Mutating a minibinder against Abitram

The target was the protein Abitram, from Spirurina.

Target sequence: MMHCSLVDREYKRYILKDNSDLCYLRHASGVVVVTLNKNHEAFEKGVKSVEWQTKNSKGVDRSKNKVRGRSKKGGLILHPDTKLCAIRCIDDSVYTLRAGIRALLIEVNDRLRHTPNLICSSPENRGFIAILMPLSNEKNSALIEL

Starting binder sequence: MSEEDLTEEEKEFLKFLEKNYKKIVKYAKKLTDDPEEVESMANQFIAIFFFVFLANPKKAKKLIKELEKQ

The predicted pose of the binder on its target:
């Protein structure tokens, strides 16, 4: 390793014990940036679209109106099973990516809407998936440091 | 931080954040009286703003300007 990125210097990398689809980059401040795990099958297939789950079960898309996702006043709370997004690969296979942890959703990377390939080509930079703030009990045993 | 992984605009944004650290701390002090929480919140904002900048530079700059109005 000849160069250290910002992520290498300021973040620790985690995955879920039972689901390695996502990597969780944890900053010392507690902020978590979610990326596609580099071992995910989609890296070989190529991703042609990222479909955000920005609507609740009632179908209202609140993230595009006036309640942008970085709300300090009660943005969307994610539970481990909450669908974060779906990625569609070039061969039309689809992978559902779930939040994996209980957290406040701070921001989704809207750049992936227009440039979905970034999720694989630049996962820890311009292709990150989302910014989360973990809620209480973020120390559960489900996350394993890489 | 590897500067080879960042564009010149991203490097400039990081310099902007560093120059505005005191403003970020001042804003955090409005949210809590605990000195350790102030530092933690300021670091949270810095981490968030950088990745928001990677996703949407215009939005990141707008958010910093809104911090200054507070």
């Amino acid at each position: 390793m000849m160069h250290c990125s910002l992520v290498d210097r300021e973040y620790k990398r985690y995955i879920l014990k039972d689901n390695s689809d996502l990597c969780y980059l944890r900053h010392a401040s507690g902020v978590v940036v979610v990326t596609l795990n580099k071992n995910h099958e989609a890296f070989e297939k190529g991703v042609k679209s990222v479909e955000w789950q920005t609507k609740n079960s009632k179908g209202v898309d609140r993230s595009k109106n006036k309640v942008r996702g970085r709300s300090k006043k009660g943005g969307l709370i994610l539970h481990p099973d909450t669908k974060l997004c779906a990625i569609r690969c070039i061969d039309d296979s689809v992978y559902t990516l779930r939040a994996g942890i209980r957290a406040l959703l701070i921001e989704v990377n809207d750049r992936l809407r227009h440039t979905p390939n970034l999720i694989c080509s630049s996962p820890e930079n311009r292709g990150f998936i989302a910014i989360l703030m973990p809620l209480s009990n973020e120390k559960n045993s489900a996350l394993i440091e890489l | 931080m590897s500067e080879e992984d960042l564009t010149e605009e991203e490097k400039e944004f990081l310099k902007f954040l560093e120059k505005n650290y005191k403003k970020i701390v001042k804003y955090a002090k409005k949210l809590t009286d605990d000195p350790e929480e102030v530092e933690s919140m300021a670091n949270q904002f810095i981490a968030i703003f950088f990745f928001v900048f990677l996703a949407n530079p215009k939005k990141a700059k707008k958010l910093i300007k809104e911090l200054e109005k507070q």

Every structure and binding outcome described here came from computation, and nothing was measured in a laboratory.

We began with F51V, and the modelled interaction got much weaker. The binder's Phe51, on its second helix, had rested against the target's Tyr11, Val33, Phe128 and Ile131. With valine, the binder could not be placed reliably, suggesting that this hydrophobic patch favored a broad aromatic ring.

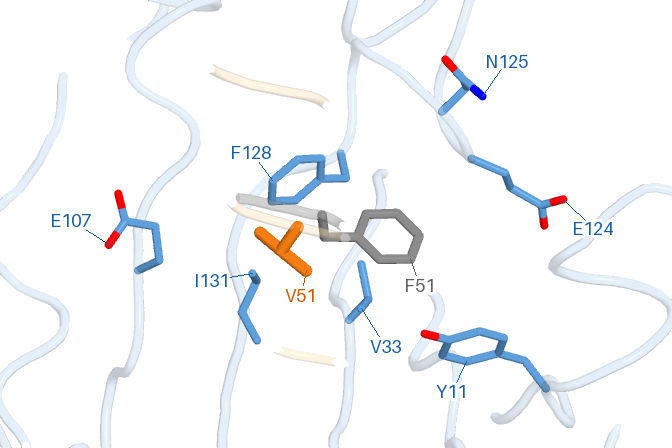
F51V laid onto the earlier pose near target Tyr11, Val33, Phe128 and Ile131, with the old side chain gray, the new one orange and target residues blue. The close-ups each come from a single predicted structure, whose polar contacts are dashed; only those that persist from model to model count as bonds in the text.

Q44R+K59L underperformed badly in silico. The binder's Gln44, also on helix 2, had hydrogen-bonded to the backbone of target Ser29 and lain against Val31 and Met133. Its Lys59, on helix 3, had formed a salt bridge with target Glu107, which leucine cannot do. No dependable pose emerged, and either mutation could have been responsible.

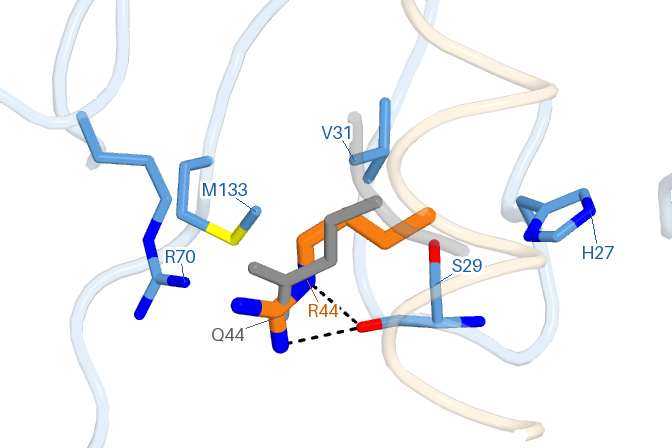
Q44R beside target Ser29, Val31 and Met133.

With A47Q+A55P, the modelled interaction became far weaker. Both binder alanines sat on helix 2, Ala47 against target His27 and Val31, and Ala55 against target Phe128. The mutant's position was uncertain. Glutamine may have crowded a tight spot, or proline may have distorted the helix.

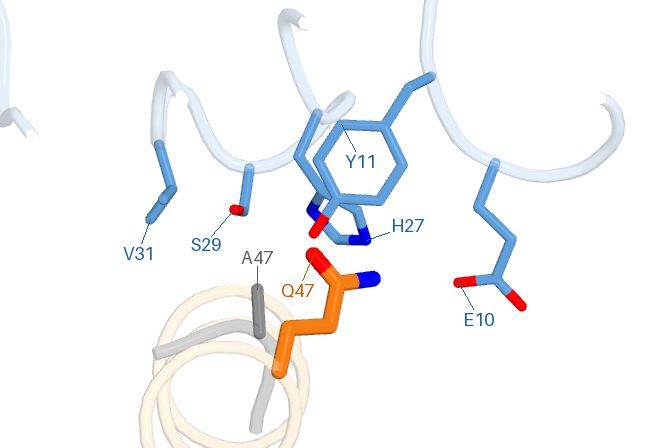
A47Q laid onto the earlier pose near target His27 and Val31.

M1V+F51L also underperformed by a wide margin in silico. Met1, at the binder's tip, had touched target Leu6, but the mutant had no trustworthy pose. Given the valine result, I would suspect position 51: leucine is hydrophobic, but lacks the flat face of a ring.

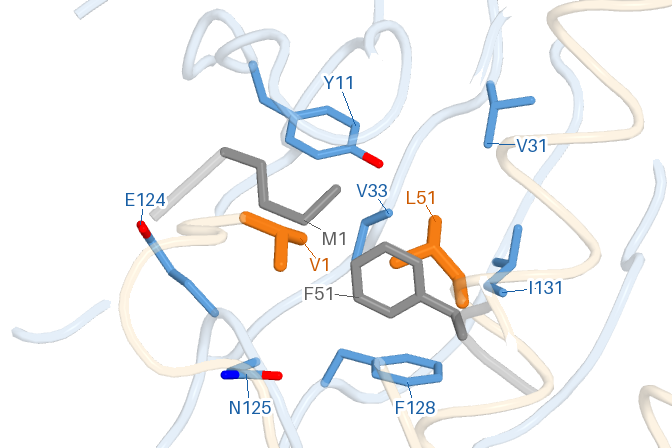
F51L and M1V, with target Tyr11, Val33, Phe128 and Ile131.

For L6E+F49D+F51D, the modelled interaction was much weaker, with no reliable placement. The binder's Leu6, in its opening loop, and Phe49, on helix 2, had made no lasting target contact. Aspartate at 51 offered a charge to a hydrophobic patch, a probable penalty, though the other mutations might have disturbed the fold.

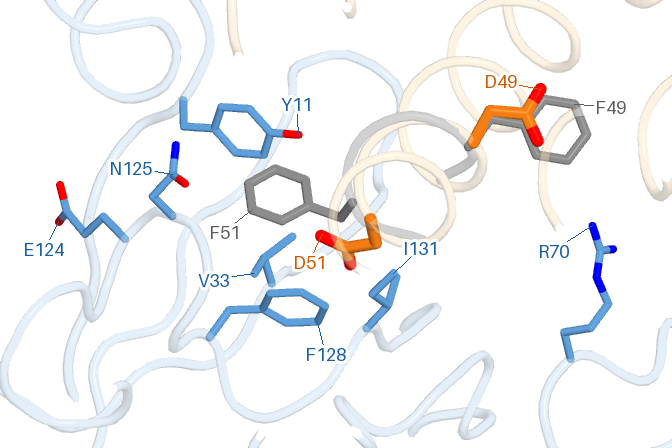
F51D and F49D laid onto the earlier pose, with target Tyr11, Val33, Arg70 and Phe128.

A47S+L63F underperformed sharply in silico. The binder's Ser47 kept contact with target His27 but lost Val31, and its Val52 left target Glu107. Position 63, on helix 3, made no steady contact with either side chain. A hydroxyl may have suited Val31 poorly, but that small change did not fully explain so large a drop.

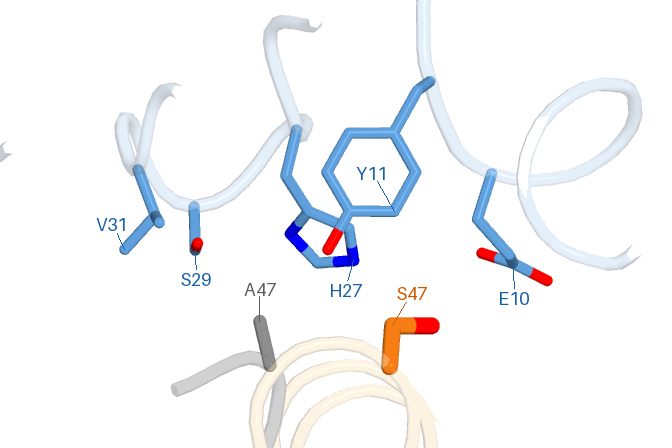
A47S near target His27 and Val31.

M1N outperformed the starting design in silico and became the running best. Asparagine gave up methionine's contact with target Leu6. Elsewhere, the binder's Lys59 gained a salt bridge to target Asp110, while its Phe51, Val52 and Leu54 lost links to target Ile131, Glu107 and Arg111, respectively. These mixed shifts offered no clear explanation.

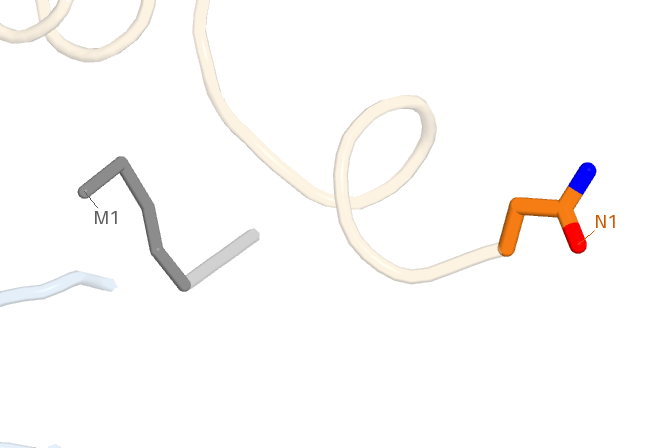
M1N, with the old binder laid onto the new pose and no target residue near enough to draw.

On that background, N43S+F45Y+L63K made the modelled interaction stronger, and all three mutations were kept. In the running best, binder Leu63 had leaned on target Lys66; Lys63 instead formed a salt bridge with target Glu107. On helix 2, position 43 still only grazed target His27 and Ser29, while position 45 traded a faint contact with target Val67 for one with Lys72. The binder's Gln44 gained a hydrogen bond to that Lys72, and its Val52 returned to Glu107. The new charge pair plausibly helped, but was never tested alone.

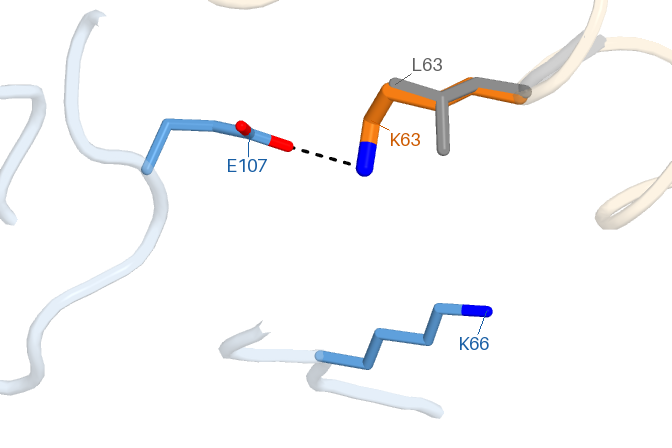
L63K with target Lys66 and Glu107.

Q44L+A47Y+I48A underperformed the running best severely in silico, leaving no credible pose. All three binder positions had touched target Val31, and Ile48 had also reached target Ile106 and Ile131. The mutant removed a hydrogen-bonding amide, put a bulky ring in place of a methyl group, and trimmed a hydrophobic contact. Any of these could have spoiled the fit.

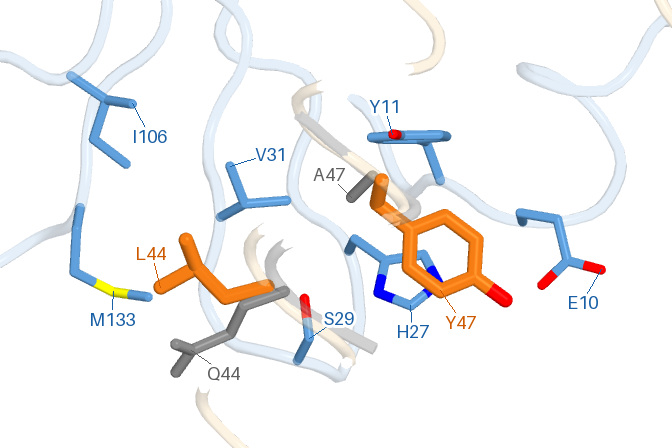
Q44L and A47Y among target His27, Ser29, Val31 and Met133.

The modelled interaction got weaker with L6I+F51S+K59R. The binder's Ser51 lost target Val7, Tyr11 and Val33, touching only Phe128 and Ile131. Its Arg59 bridged to Glu107 but not Asp110, and its Ile6 lost target Leu6. The binder's Phe50 picked up Val7 and Tyr11, which perhaps softened the loss of the ring on this background.

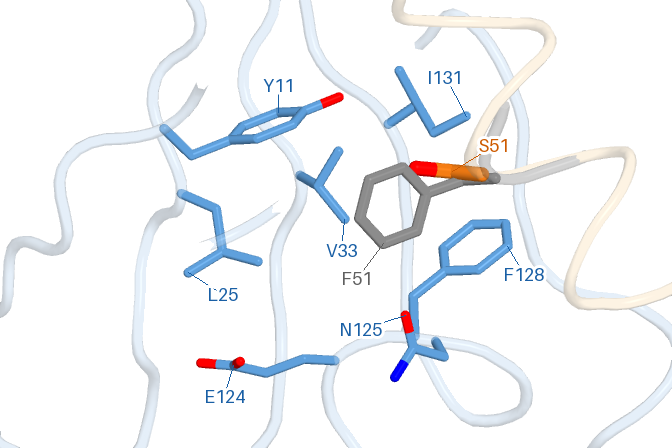
F51S near target Tyr11, Val33, Phe128 and Ile131.

E10D+V38I+F49L performed about as well as the running best in silico and was not kept. On helix 1, the binder's Asp10 preserved glutamate's hydrogen bond to the backbone of target Leu6 and also touched Ser5. Binder positions 38 and 49 stayed clear of the target, which probably explained their tolerance.

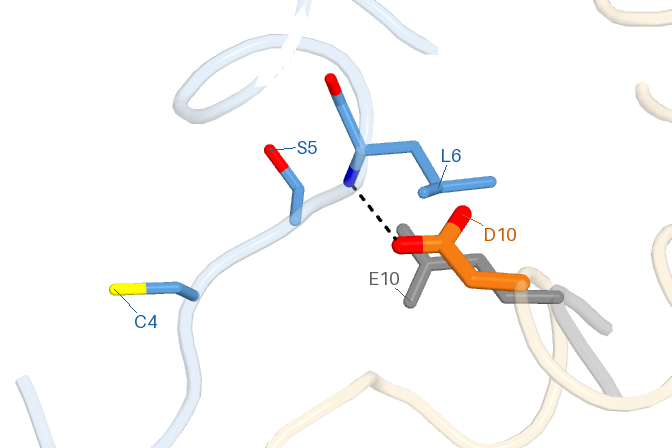
E10D beside target Cys4, Ser5 and Leu6.

L6M+Y45N+Q70E left the modelled interaction essentially unchanged and was set aside. The binder lost position 6's contact with target Leu6, along with faint ones from Tyr45 to target Lys72 and from its terminal Gln70 to target Arg68. Its Ala55 also left target Phe128. These contacts seemed dispensable.

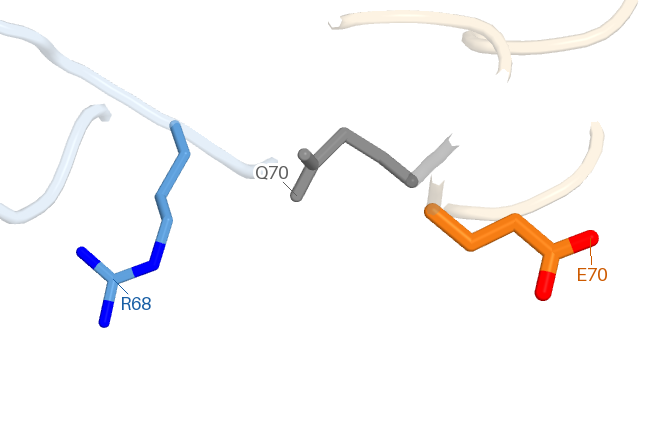
Q70E near target Arg68.

E9K+E37R+K59I underperformed heavily in silico. The binder's Glu9, on helix 1, had formed a salt bridge with target Arg126, and lysine put two positive charges side by side. Arg37, on helix 2, lost glutamate's slight contact with target Arg70, while Ile59 gave up the bridges to target Glu107 and Asp110. Poorer charge matching was the likely cause, though the shares could not be separated.

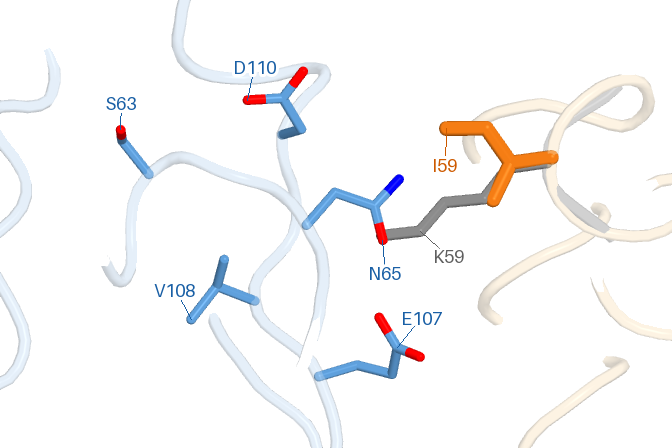
K59I near target Glu107 and Asp110.

E18K made no appreciable difference to the modelled interaction and was dropped. This was another charge reversal on the binder's first helix, but neither side chain held on to the target, so there was presumably little to disrupt.

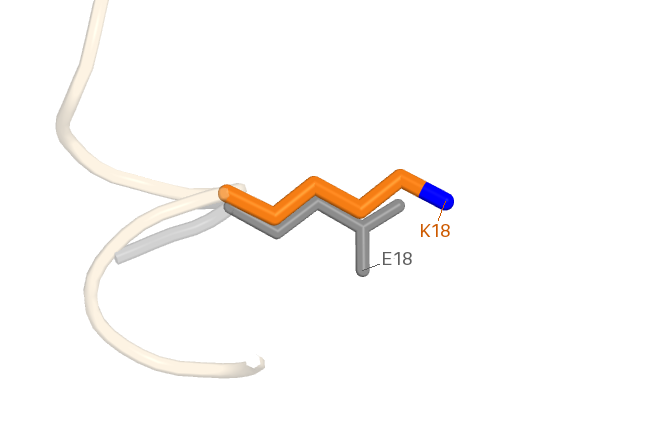
E18K, with no target residue within drawing range.

Under N1M+Q44P, the modelled interaction weakened greatly. The restored binder Met1 merely brushed target Arg9. Pro44 kept target Ser29 but lost Val31, Met133 and the hydrogen bond to Lys72, and the binder's Tyr27 and Leu31 came away from target Gly69. Proline probably strained helix 2, although this mutant also undid an earlier gain.

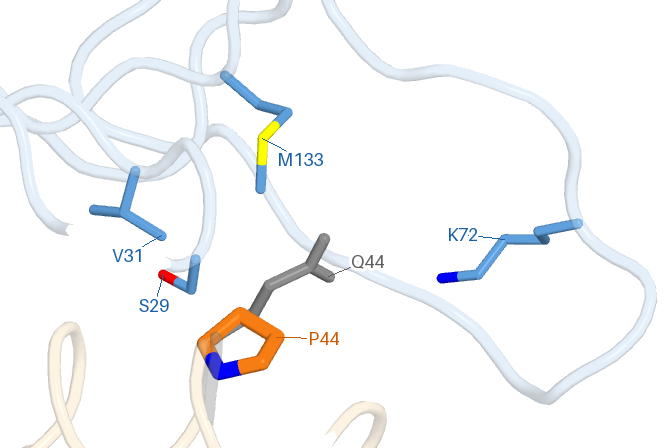
Q44P with target Ser29, Val31, Lys72 and Met133.

E3D+T7P outperformed the running best in silico and replaced it. Neither position in the binder's opening loop had made steady contact before. Now Asp3 formed a salt bridge with target Arg9, and Pro7 lightly touched target Cys4 and Ser5. The binder's Ser2 gained a backbone hydrogen bond to Arg9, and its Leu6 settled against target Ser5 and Arg9. Proline may have stiffened the loop while aspartate tethered it, but neither was tested separately.

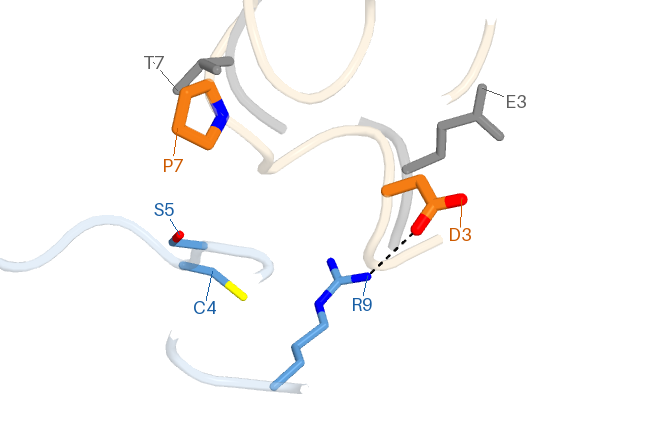
T7P and E3D beside target Cys4, Ser5 and Arg9.

E37H came out roughly level with the new running best in silico and was not adopted. The binder's Glu37 had by then formed a salt bridge with target Arg70, and histidine lost it. That bridge apparently contributed little, so not every charge pair mattered.

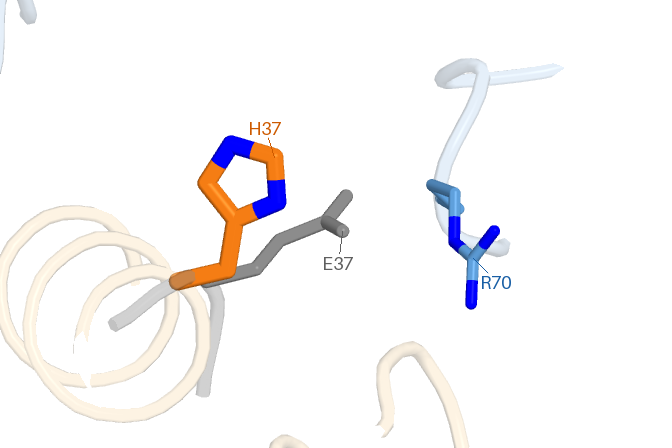
E37H near target Arg70.

With D33S, the modelled interaction held steady, and the running best stayed. Position 33 lay in the loop between the binder's first two helices, where neither aspartate nor serine engaged the target.

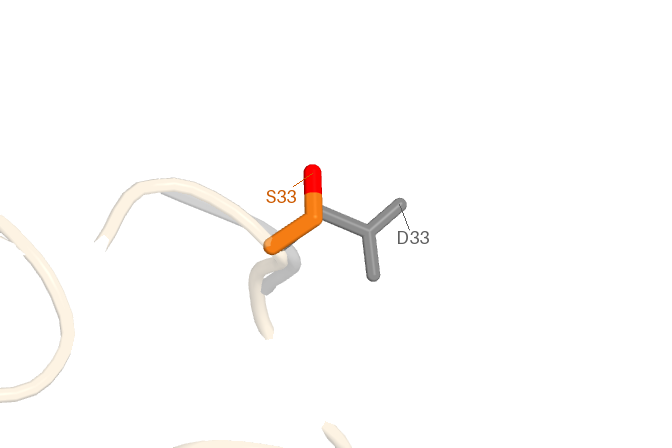
D33S, with no target residue close enough to show.

E10D+Q70N roughly matched the running best in silico and was not retained. The binder's Asp10 lost glutamate's contacts with target Ser5, including a hydrogen bond, but kept the bond to the backbone of target Leu6. Asn70, like glutamine, only skimmed target Arg68. Once again, the shorter acid seemed adequate at position 10.

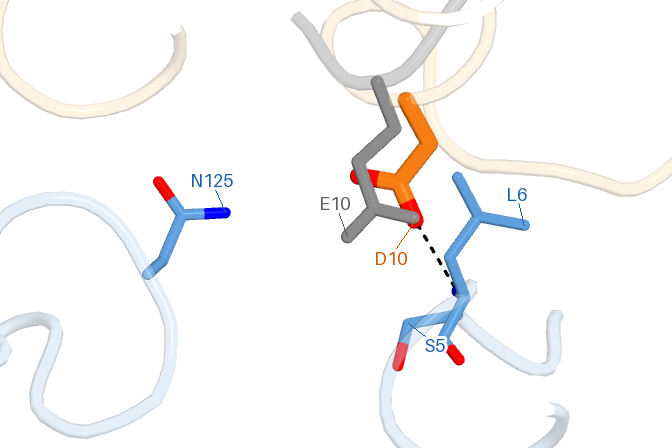
E10D with target Ser5, Leu6 and Asn125.

The overall best design therefore carried M1N+E3D+T7P+N43S+F45Y+L63K. It far outperformed the starting design in silico, and its interface was predicted with confidence.

Final binder sequence: NSDEDLPEEEKEFLKFLEKNYKKIVKYAKKLTDDPEEVESMASQYIAIFFFVFLANPKKAKKKIKELEKQ

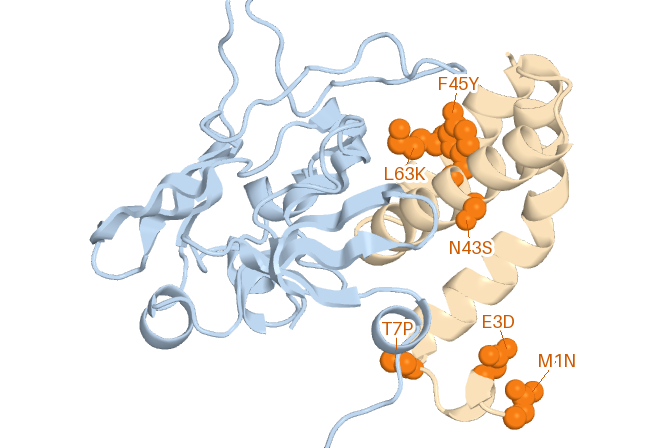
The whole final complex, with the target pale blue, the binder pale orange and side chains that differ from the start as orange spheres.

So what did this target want? The predictions favored keeping the contact face of the binder's second helix intact. That meant an aromatic Phe51 against target Tyr11, Leu25, Val33 and Phe128, and a hydrophobic Ile48 against target Val31, Ile106 and Ile131. It also meant a small Ala47 beside target His27 and Val31, and Gln44, which combined packing with a hydrogen bond to target Lys72. Every mutant that altered these positions underperformed in silico, though only Phe51 was changed alone.

Around that core, the predictions favored complementary charges: binder lysines at 59 and 63 facing the target's acidic Glu107 and Asp110 patch, and Asp3 facing target Arg9 from a loop carrying Asn1 and Pro7. Either acid served at binder position 10, while positions 18, 33, 37 and 70 tolerated the changes tried. They argued against smaller or charged residues at 51, prolines at 44 or 55, hydrophobic replacements for Lys59, and a positive charge at 9 next to the target's Arg126.